Engineer: The target is small ribosomal subunit protein uS8 from the Parcubacteria group.

Target sequence: MYIDLLVQLKNAQMAGRKNIKLPHSKMDLAVAQLLEKNGFVKSVTKKGRAPKRVLDLELNPENPINGVKFTSKPSIRMYKGYRDLYSVKKGYGIGVVTTSKGIMTQSQAREQKVGGQLLFEIW

Starting nanobody sequence: QLQLVESGGGLVQAGGSMRLSCAASRNIYRPRQGWHRQAPGKQRELVAKISSDYTNYADSVKGRFTISRDNTKNTVYLQMNSLKVEDTAVYYCAAFDDEEGDLYWGQGTQVTVSS

In silico complex, binder last:
């Protein structure tokens, strides 16, 4: 679950660790790849064979995570129209949105004019 | 206190090029820096950002602008190519303050693109 992914990243960063490993899932891979593309993770690698594949995420000490805000919970799902997806920390953070077109940043969702569920903000 | 000083702005014809510089008064640990711009009557907008090797650009400038950093000079650059009249704005250098979660700003440099 992406919440565990984010908690593990923050804990590993505080501990000065280089990598984390977590069980593979399509959603966790999509979130991890989006973080990699936006510099919060240095690399994402799938390892092992199905059904026991893992994700190996390399931390990026040159662009540390300063904060994470969870905006959706399993019991409370908040849909936002694309116009309601605002900039995070003046553009130095990102909001991660699950949409009908996949997992993307809030700015990508605004550009594509698709709404979705805002999962978390990270900066 | 961290100080940021922009230079390199001025007047340029459409289609031309210009390079902006932003010198920091001291080394910035784990630098996250960017360029913002504010056109008359508009809100300040992020144009480009850089952290280590990662860069990101506003869609309106992708392919035309390049942000880079020279760590030995504590200086961030914005190379602006194929300039358009709509690029006319005051350009501000910024550095993200990890502890405060806010930005240090330069005083800005005017860029004017004439047709």

Analyst: All structures and binding outcomes here are computed predictions, not measurements.

Engineer: The first step pairs G34K with F96H. The binder's Gly34 backbone hydrogen-bonds to target Tyr92, and its Phe96 rests against the same residue. Is the pair likely to make the binder stickier?

Analyst: No, likely less sticky, so the starting sequence remains the working design. No reliable binding pose emerges. Lysine may crowd a spot that suits tiny glycine, but either substitution could be responsible.

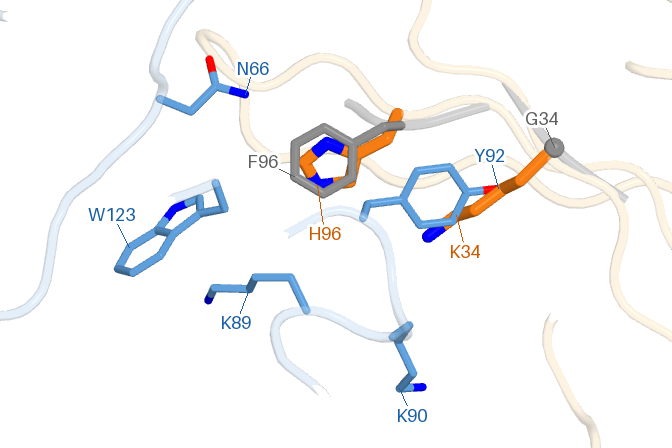
G34K and F96H are overlaid on the earlier pose, with old side chains gray, new ones orange, and target residues including Lys89, Tyr92 and Trp123 blue. Throughout, dashed lines are the polar contacts of just the one model drawn; the text goes by what most predictions agree on, which may be fewer bonds.

Engineer: Binder Arg30 only grazes target Pro61 and Pro64. Is R30N bad news for binding?

Analyst: Yes, predicted binding suffers, and the binder's placement becomes uncertain. Such faint contacts don't explain the loss.

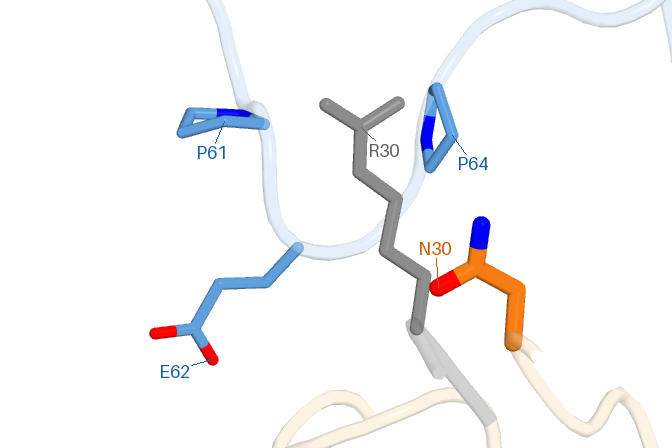
R30N is shown with target Pro61, Glu62 and Pro64.

Engineer: Suppose someone swaps in R32G, S51W and Y54D. Binder Arg32 hydrogen-bonds to target Asn63 and the Tyr92 backbone, while binder Ser51 and Tyr54 touch target Asn63 and Gly39, respectively. Is that an upgrade?

Analyst: No, a predicted downgrade, with no dependable pose. Glycine cannot make arginine's side-chain bonds, tryptophan adds bulk, and aspartate trades a ring for a charge. Any of these might hurt.

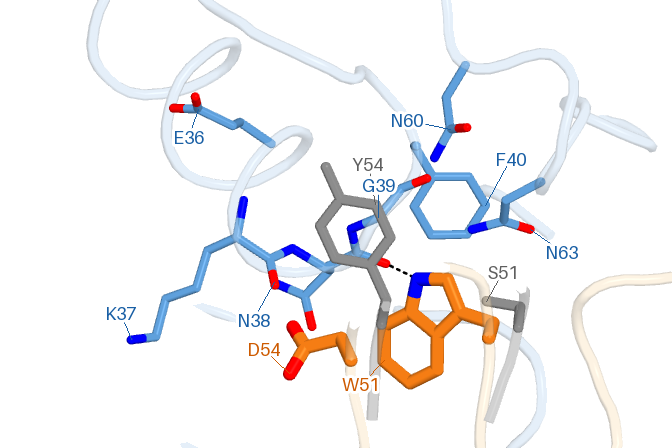
S51W and Y54D appear with target Asn38, Gly39, Asn60 and Asn63.

Engineer: Next come R30H, R32Y and L103Y, replacing both those arginines and binder Leu103, which lies against target Lys90 and Tyr92. Does this variant gain or lose affinity?

Analyst: It loses predicted affinity, and no convincing complex forms. A rigid ring at binder position 32 may not reproduce arginine's hydrogen bonds, though this step doesn't isolate that substitution.

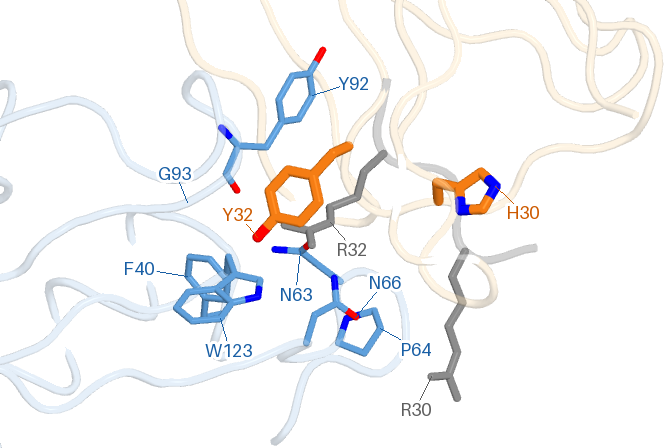
R32Y and R30H are overlaid on the earlier pose near target Asn63, Pro64, Asn66 and Tyr92.

Engineer: R30Y again replaces the arginine that brushes target Pro61 and Pro64. Is the binder likely to be stickier?

Analyst: No, likely unchanged, so the working design stays. Binder Tyr30 makes no lasting target contact. Arginine's charge seems dispensable here, but the contacts don't reveal why tyrosine is tolerated when asparagine isn't.

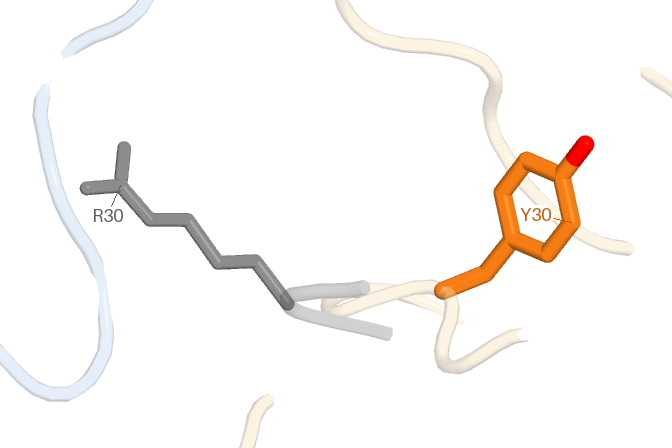
R30Y is shown with the old binder overlaid on the new pose and no target residue close enough to draw.

Engineer: Binder Tyr54, in CDR2, leans on target Gly39. Is Y54S bad news?

Analyst: Yes, binding is expected to suffer, and the pose is unresolved. Serine keeps a hydroxyl but probably lacks the reach to cover the backbone that a glycine leaves exposed.

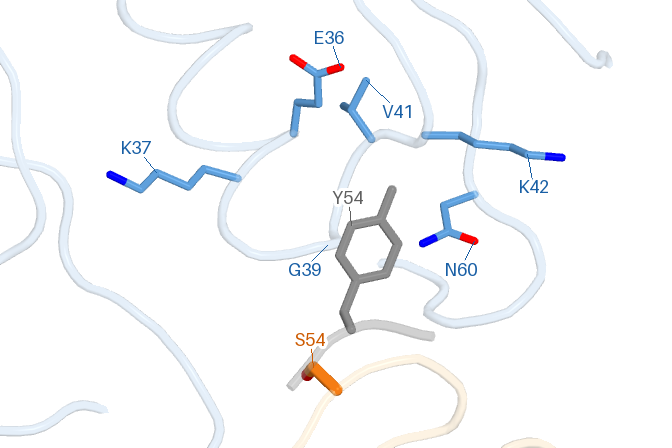
Y54S is shown with target Glu36, Lys37, Gly39 and Asn60.

Engineer: Suppose R32K goes in alone, replacing the CDR1 arginine bonded to target Asn63 and the Tyr92 backbone. Would that be an upgrade?

Analyst: Yes, a predicted upgrade, and it enters the working design. Binder Lys32 keeps the bond to target Asn63, adds one to the Pro64 backbone and touches Asn66. Its slimmer tip may fit this loop better while staying positive. Elsewhere, binder Asp53 and Tyr54 gain contacts with target Glu62 and Asn63, respectively. Binder Phe96 leaves target Tyr92, and binder Asp59 moves away from the like charge of target Glu111.

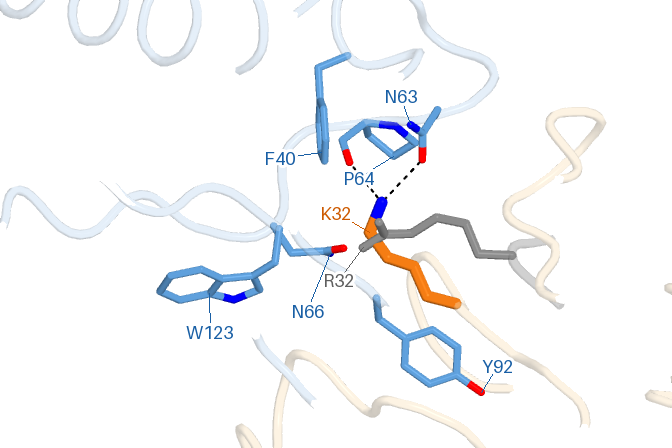
R32K appears among target Asn63, Pro64, Asn66 and Tyr92.

Engineer: Now take D53G, Y54H and F96W. Binder Asp53 sits against target Glu62, another acid. Binder Tyr54 bonds to the target's Asn38 backbone and touches Gly39 and Asn63, while binder Phe96 meets target Lys89 and Trp123. Is affinity gained or lost?

Analyst: Predicted affinity is lost. Binder Gly53 has no stable contact, His54 retains only target Gly39, and binder Trp96 keeps phenylalanine's partners. Thinner CDR2 contact may outweigh any relief from charge repulsion, although the three effects can't be separated.

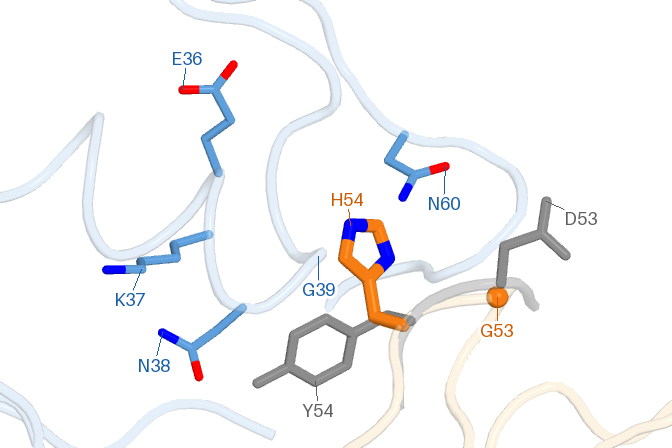
Y54H and D53G appear near target Asn38, Gly39 and Asn60, with the old binder overlaid on the new pose.

Engineer: Y54R alone replaces that tyrosine beside target Asn38, Gly39 and Asn63. Is it likely to make the binder stickier?

Analyst: No, likely about the same, so tyrosine stays. Binder Arg54 bonds to the target's Lys37 backbone. Binder Ser51 loses target Asn63, but new hydrogen bonds reach target Asn60, Pro61 and Glu62. Unlike serine, arginine is long, which plausibly allows this even trade.

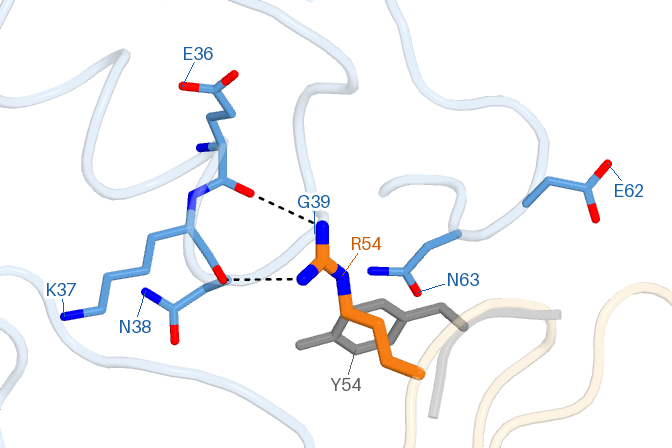
Y54R is shown with target Lys37, Asn38, Gly39 and Asn63.

Engineer: In the working design, binder Arg30 now rests on target Pro64. Is R30L bad news?

Analyst: Yes, modelled binding suffers. Binder Leu30 holds no contact, and binder Asp59 is back near target Glu111. That shift may matter, since lost contact alone was harmless with tyrosine in the starting design.

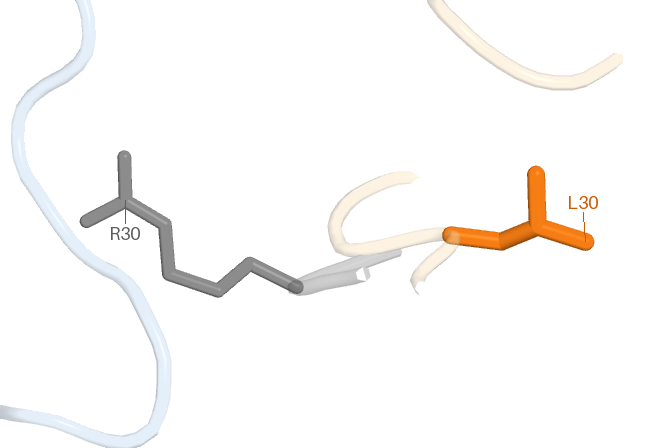
R30L is shown with the old binder overlaid on the new pose and no target residue within drawing range.

Engineer: Binder Asp98, in CDR3, touches target Asn66. Would swapping in D98H be an upgrade?

Analyst: No, a computed downgrade. Histidine touches the same residue, so the contacts leave this result unexplained.

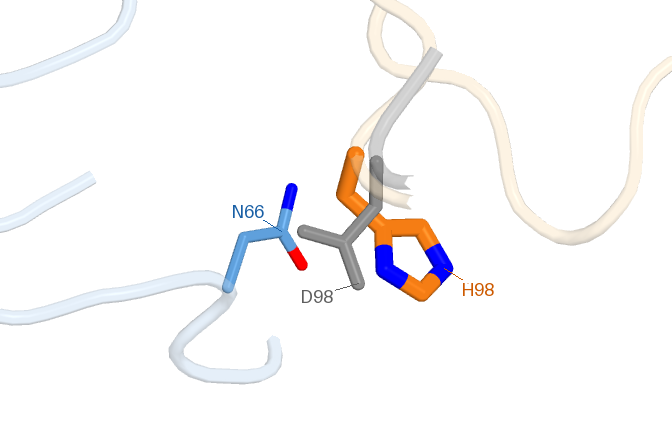
D98H is shown beside target Asn66.

Engineer: The next step combines I28V, S52R and D53S. Binder Ile28 has no regular target partner, while its Ser52 and Asp53 both touch target Glu62, the serine with a hydrogen bond. Does affinity rise or fall?

Analyst: Predicted affinity rises, and all three join the working design. Binder Arg52 bonds to the target's Pro61 backbone and lies along Glu62 and Pro64. Binder Ser53 hydrogen-bonds to target Glu62, while binder Val28 stays unengaged. Removing an acid and adding a positive charge beside a glutamate plausibly helps, but no single substitution can be credited.

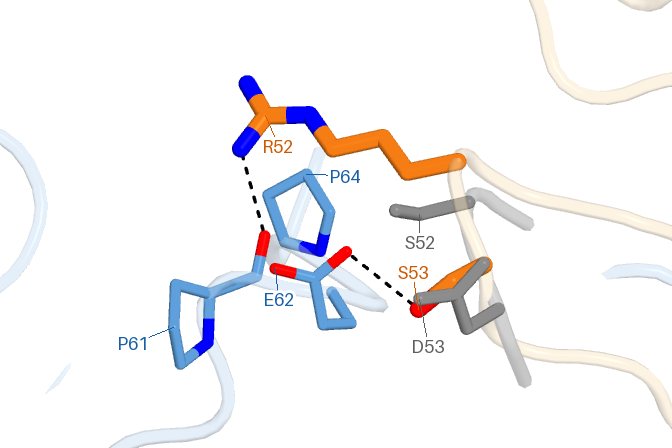
S52R and D53S appear with target Pro61, Glu62 and Pro64.

Engineer: Consider K32M, Y54T and F96Y. Binder Lys32 now bonds to target Asn66 and touches Tyr92. Binder Tyr54 contacts target Asn38, Gly39, Glu62 and Asn63, and binder Phe96 meets target Lys89 and Trp123. Is this likely to be stickier?

Analyst: No, likely far less sticky, with no trustworthy pose. Methionine lacks lysine's hydrogen-bonding amine and threonine lacks tyrosine's reach, so two anchors may fail together.

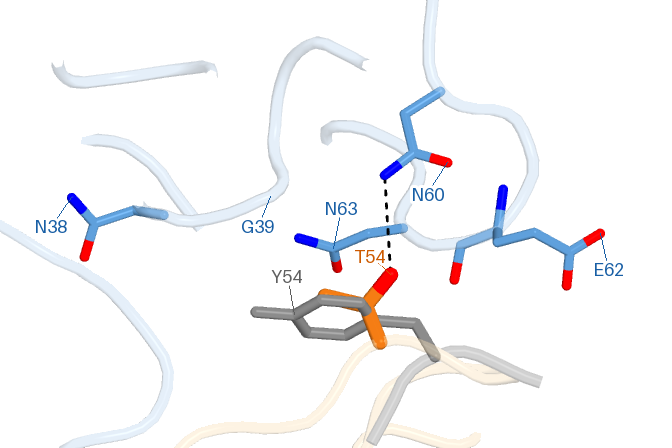
Y54T is shown with target Asn38, Gly39, Glu62 and Asn63.

Engineer: Binder Ser51 only skims target Glu62, Asn63 and Pro64. Is S51G bad news?

Analyst: Yes, predicted binding suffers badly, and the binder has no settled placement. Those light contacts don't account for so large a loss. Glycine may loosen CDR2, whose shape positions the neighbouring side chains.

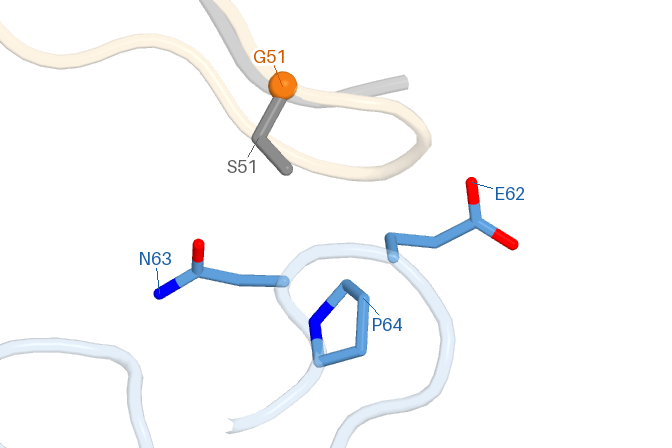
S51G is overlaid on the earlier pose beside target Glu62, Asn63 and Pro64.

Engineer: Suppose K32Y replaces the lysine that bonds to target Asn66 and rests on Tyr92. Is that an upgrade?

Analyst: No, an expected downgrade. Binder Tyr32 still touches target Tyr92 and bonds to Asn63, but neither it nor binder Asp98 hydrogen-bonds to target Asn66. A flexible amine seems to suit this polar loop better than a ring.

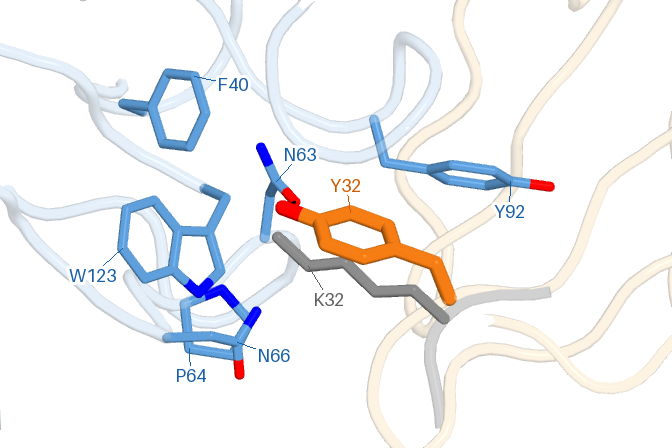
K32Y appears among target Asn63, Pro64, Asn66 and Tyr92.

Engineer: What about S51V with D98P? The serine skims target residues 62 to 64, and the aspartate hydrogen-bonds to target Asn66. Does the pair gain or lose affinity?

Analyst: It loses a great deal of predicted affinity. Binder Val51 touches target Asn63, and binder Pro98 touches target Asn66 without the bond. Binder Arg52 gains a salt bridge to target Glu62 but loses Pro61 and Pro64. Branched valine may displace CDR2, though proline could contribute.

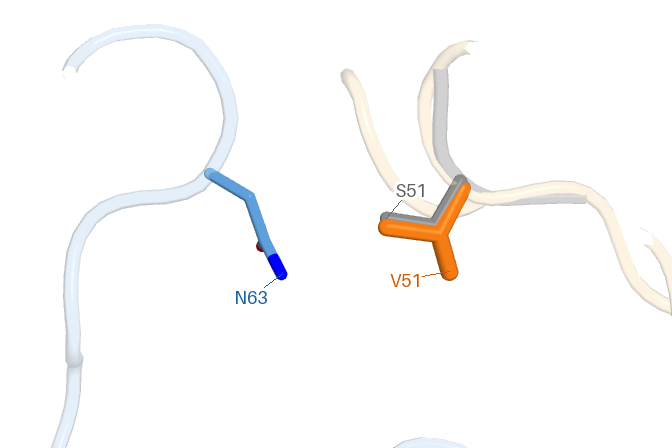
S51V is shown beside target Asn63, with the old binder overlaid on the new pose.

Engineer: Now D98P comes with L103F. The aspartate bonds to target Asn66, and the leucine lies against target Lys90 and Tyr92. Is the binder likely to be stickier?

Analyst: Yes, likely stickier, and both enter the working design. Binder Pro98 touches target Asn66. Binder Phe103 keeps leucine's partners and adds target Lys89, while binder Trp105 reaches target Lys90. The broader ring probably covers the lysines' hydrocarbon stems, and proline may stiffen CDR3, but their shares are unknown. This also points toward valine as the trouble in the previous step.

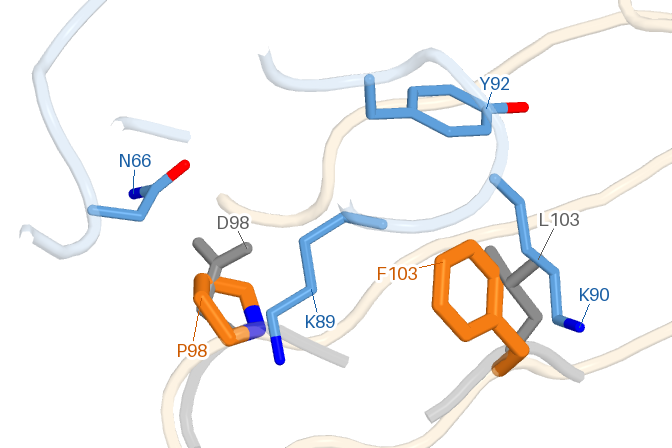
L103F and D98P appear with target Asn66, Lys89, Lys90 and Tyr92.

Engineer: Next are K32T, K49W and Y54N. Binder Lys32 bonds to target Asn63, Asn66 and the Pro64 backbone, binder Lys49 bonds to the target's Gly91 backbone, and both touch target Tyr92. Binder Tyr54 still spans target Asn38, Gly39, Glu62 and Asn63. Is this bad news?

Analyst: Yes, computed binding drops sharply, leaving no credible pose. Threonine and asparagine are probably too short to preserve those contacts, and tryptophan may be too bulky. The blame can't be divided.

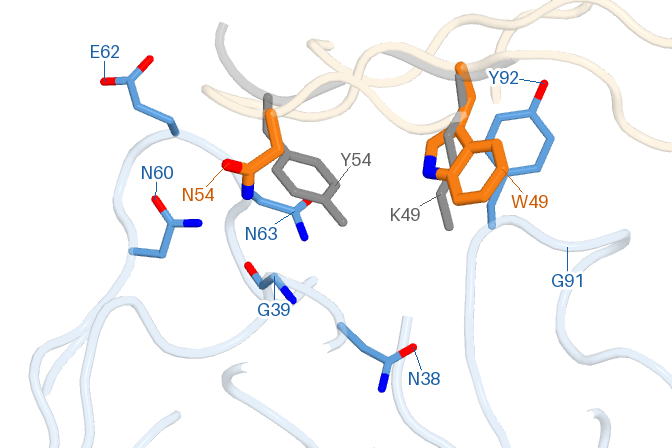
Y54N and K49W are overlaid on the earlier pose near target Asn38, Gly39, Gly91 and Tyr92.

Engineer: Suppose someone swaps in S51T, Y54M and F96N. Binder Ser51 now bonds to target Asn63, binder Tyr54 has those same four partners, and binder Phe96 rests on target Lys89 and Trp123. Would that be an upgrade?

Analyst: No, a large predicted downgrade. Binder Thr51 bonds to the target's Glu62 backbone instead, binder Met54 keeps only target Gly39, and binder Asn96 merely grazes target Asn66. Losing two aromatic surfaces is a plausible cause, though threonine may also disturb CDR2.

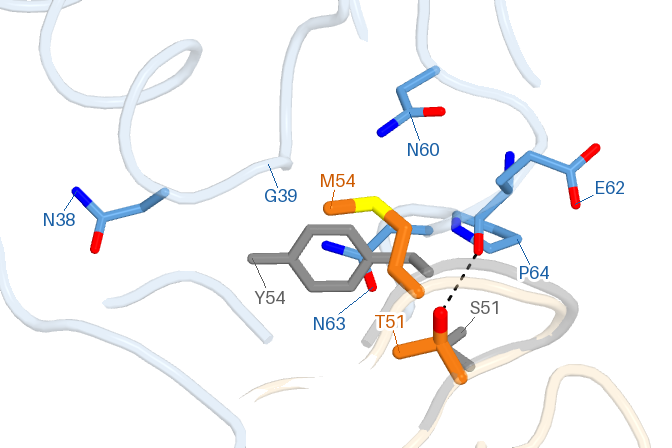
Y54M and S51T appear with target Asn38, Gly39, Glu62 and Asn63.

Engineer: Which design comes out best overall?

Analyst: The one carrying I28V, R32K, S52R, D53S, D98P and L103F. It is predicted to bind far better than the start, with a confidently modelled interface.

Final sequence: QLQLVESGGGLVQAGGSMRLSCAASRNVYRPKQGWHRQAPGKQRELVAKISRSYTNYADSVKGRFTISRDNTKNTVYLQMNSLKVEDTAVYYCAAFDPEEGDFYWGQGTQVTVSS

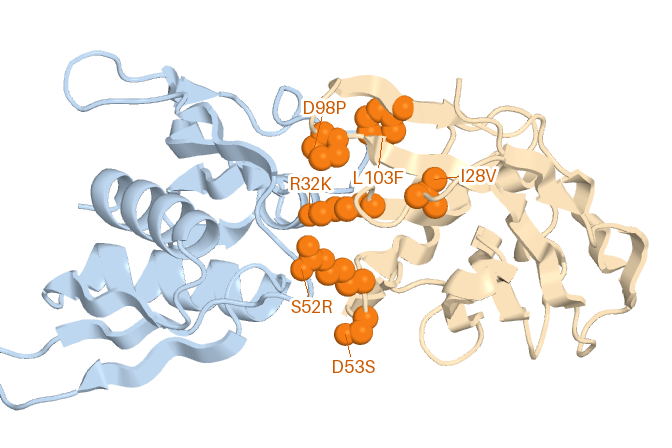
The whole final complex shows the target in pale blue and the binder in pale orange, with side chains that differ from the start as orange spheres.

Engineer: So what does this target want from a binder?

Analyst: Along the target's Pro61 to Asn66 stretch, the predictions favor well-placed hydrogen-bond donors. Lysine at binder position 32 is the clearest case, beating both arginine and tyrosine in single substitutions. Around target Glu62 and Asn63, they favor a small serine at binder position 51, followed by Arg52 and Ser53, which arrive as part of a group. Binder position 54 appears to need a long side chain that can bond to the backbone near target Asn38, as tyrosine and arginine do.

Around target Lys89 to Tyr92, the predictions favor broad packing surfaces. Binder Phe103, introduced alongside Pro98, covers this loop with Trp105, while binder Phe96 bridges target Lys89 and Trp123. The binder's Gly34, His36, Leu46 and Lys49 also surround target Tyr92, although none is changed alone.

The predictions disfavor glycine at binder position 51, short side chains at 54, histidine at 98, and asparagine or leucine at 30. Branching at 51 and an acid facing target Glu62 also look unfavorable, though that evidence comes only from combined substitutions.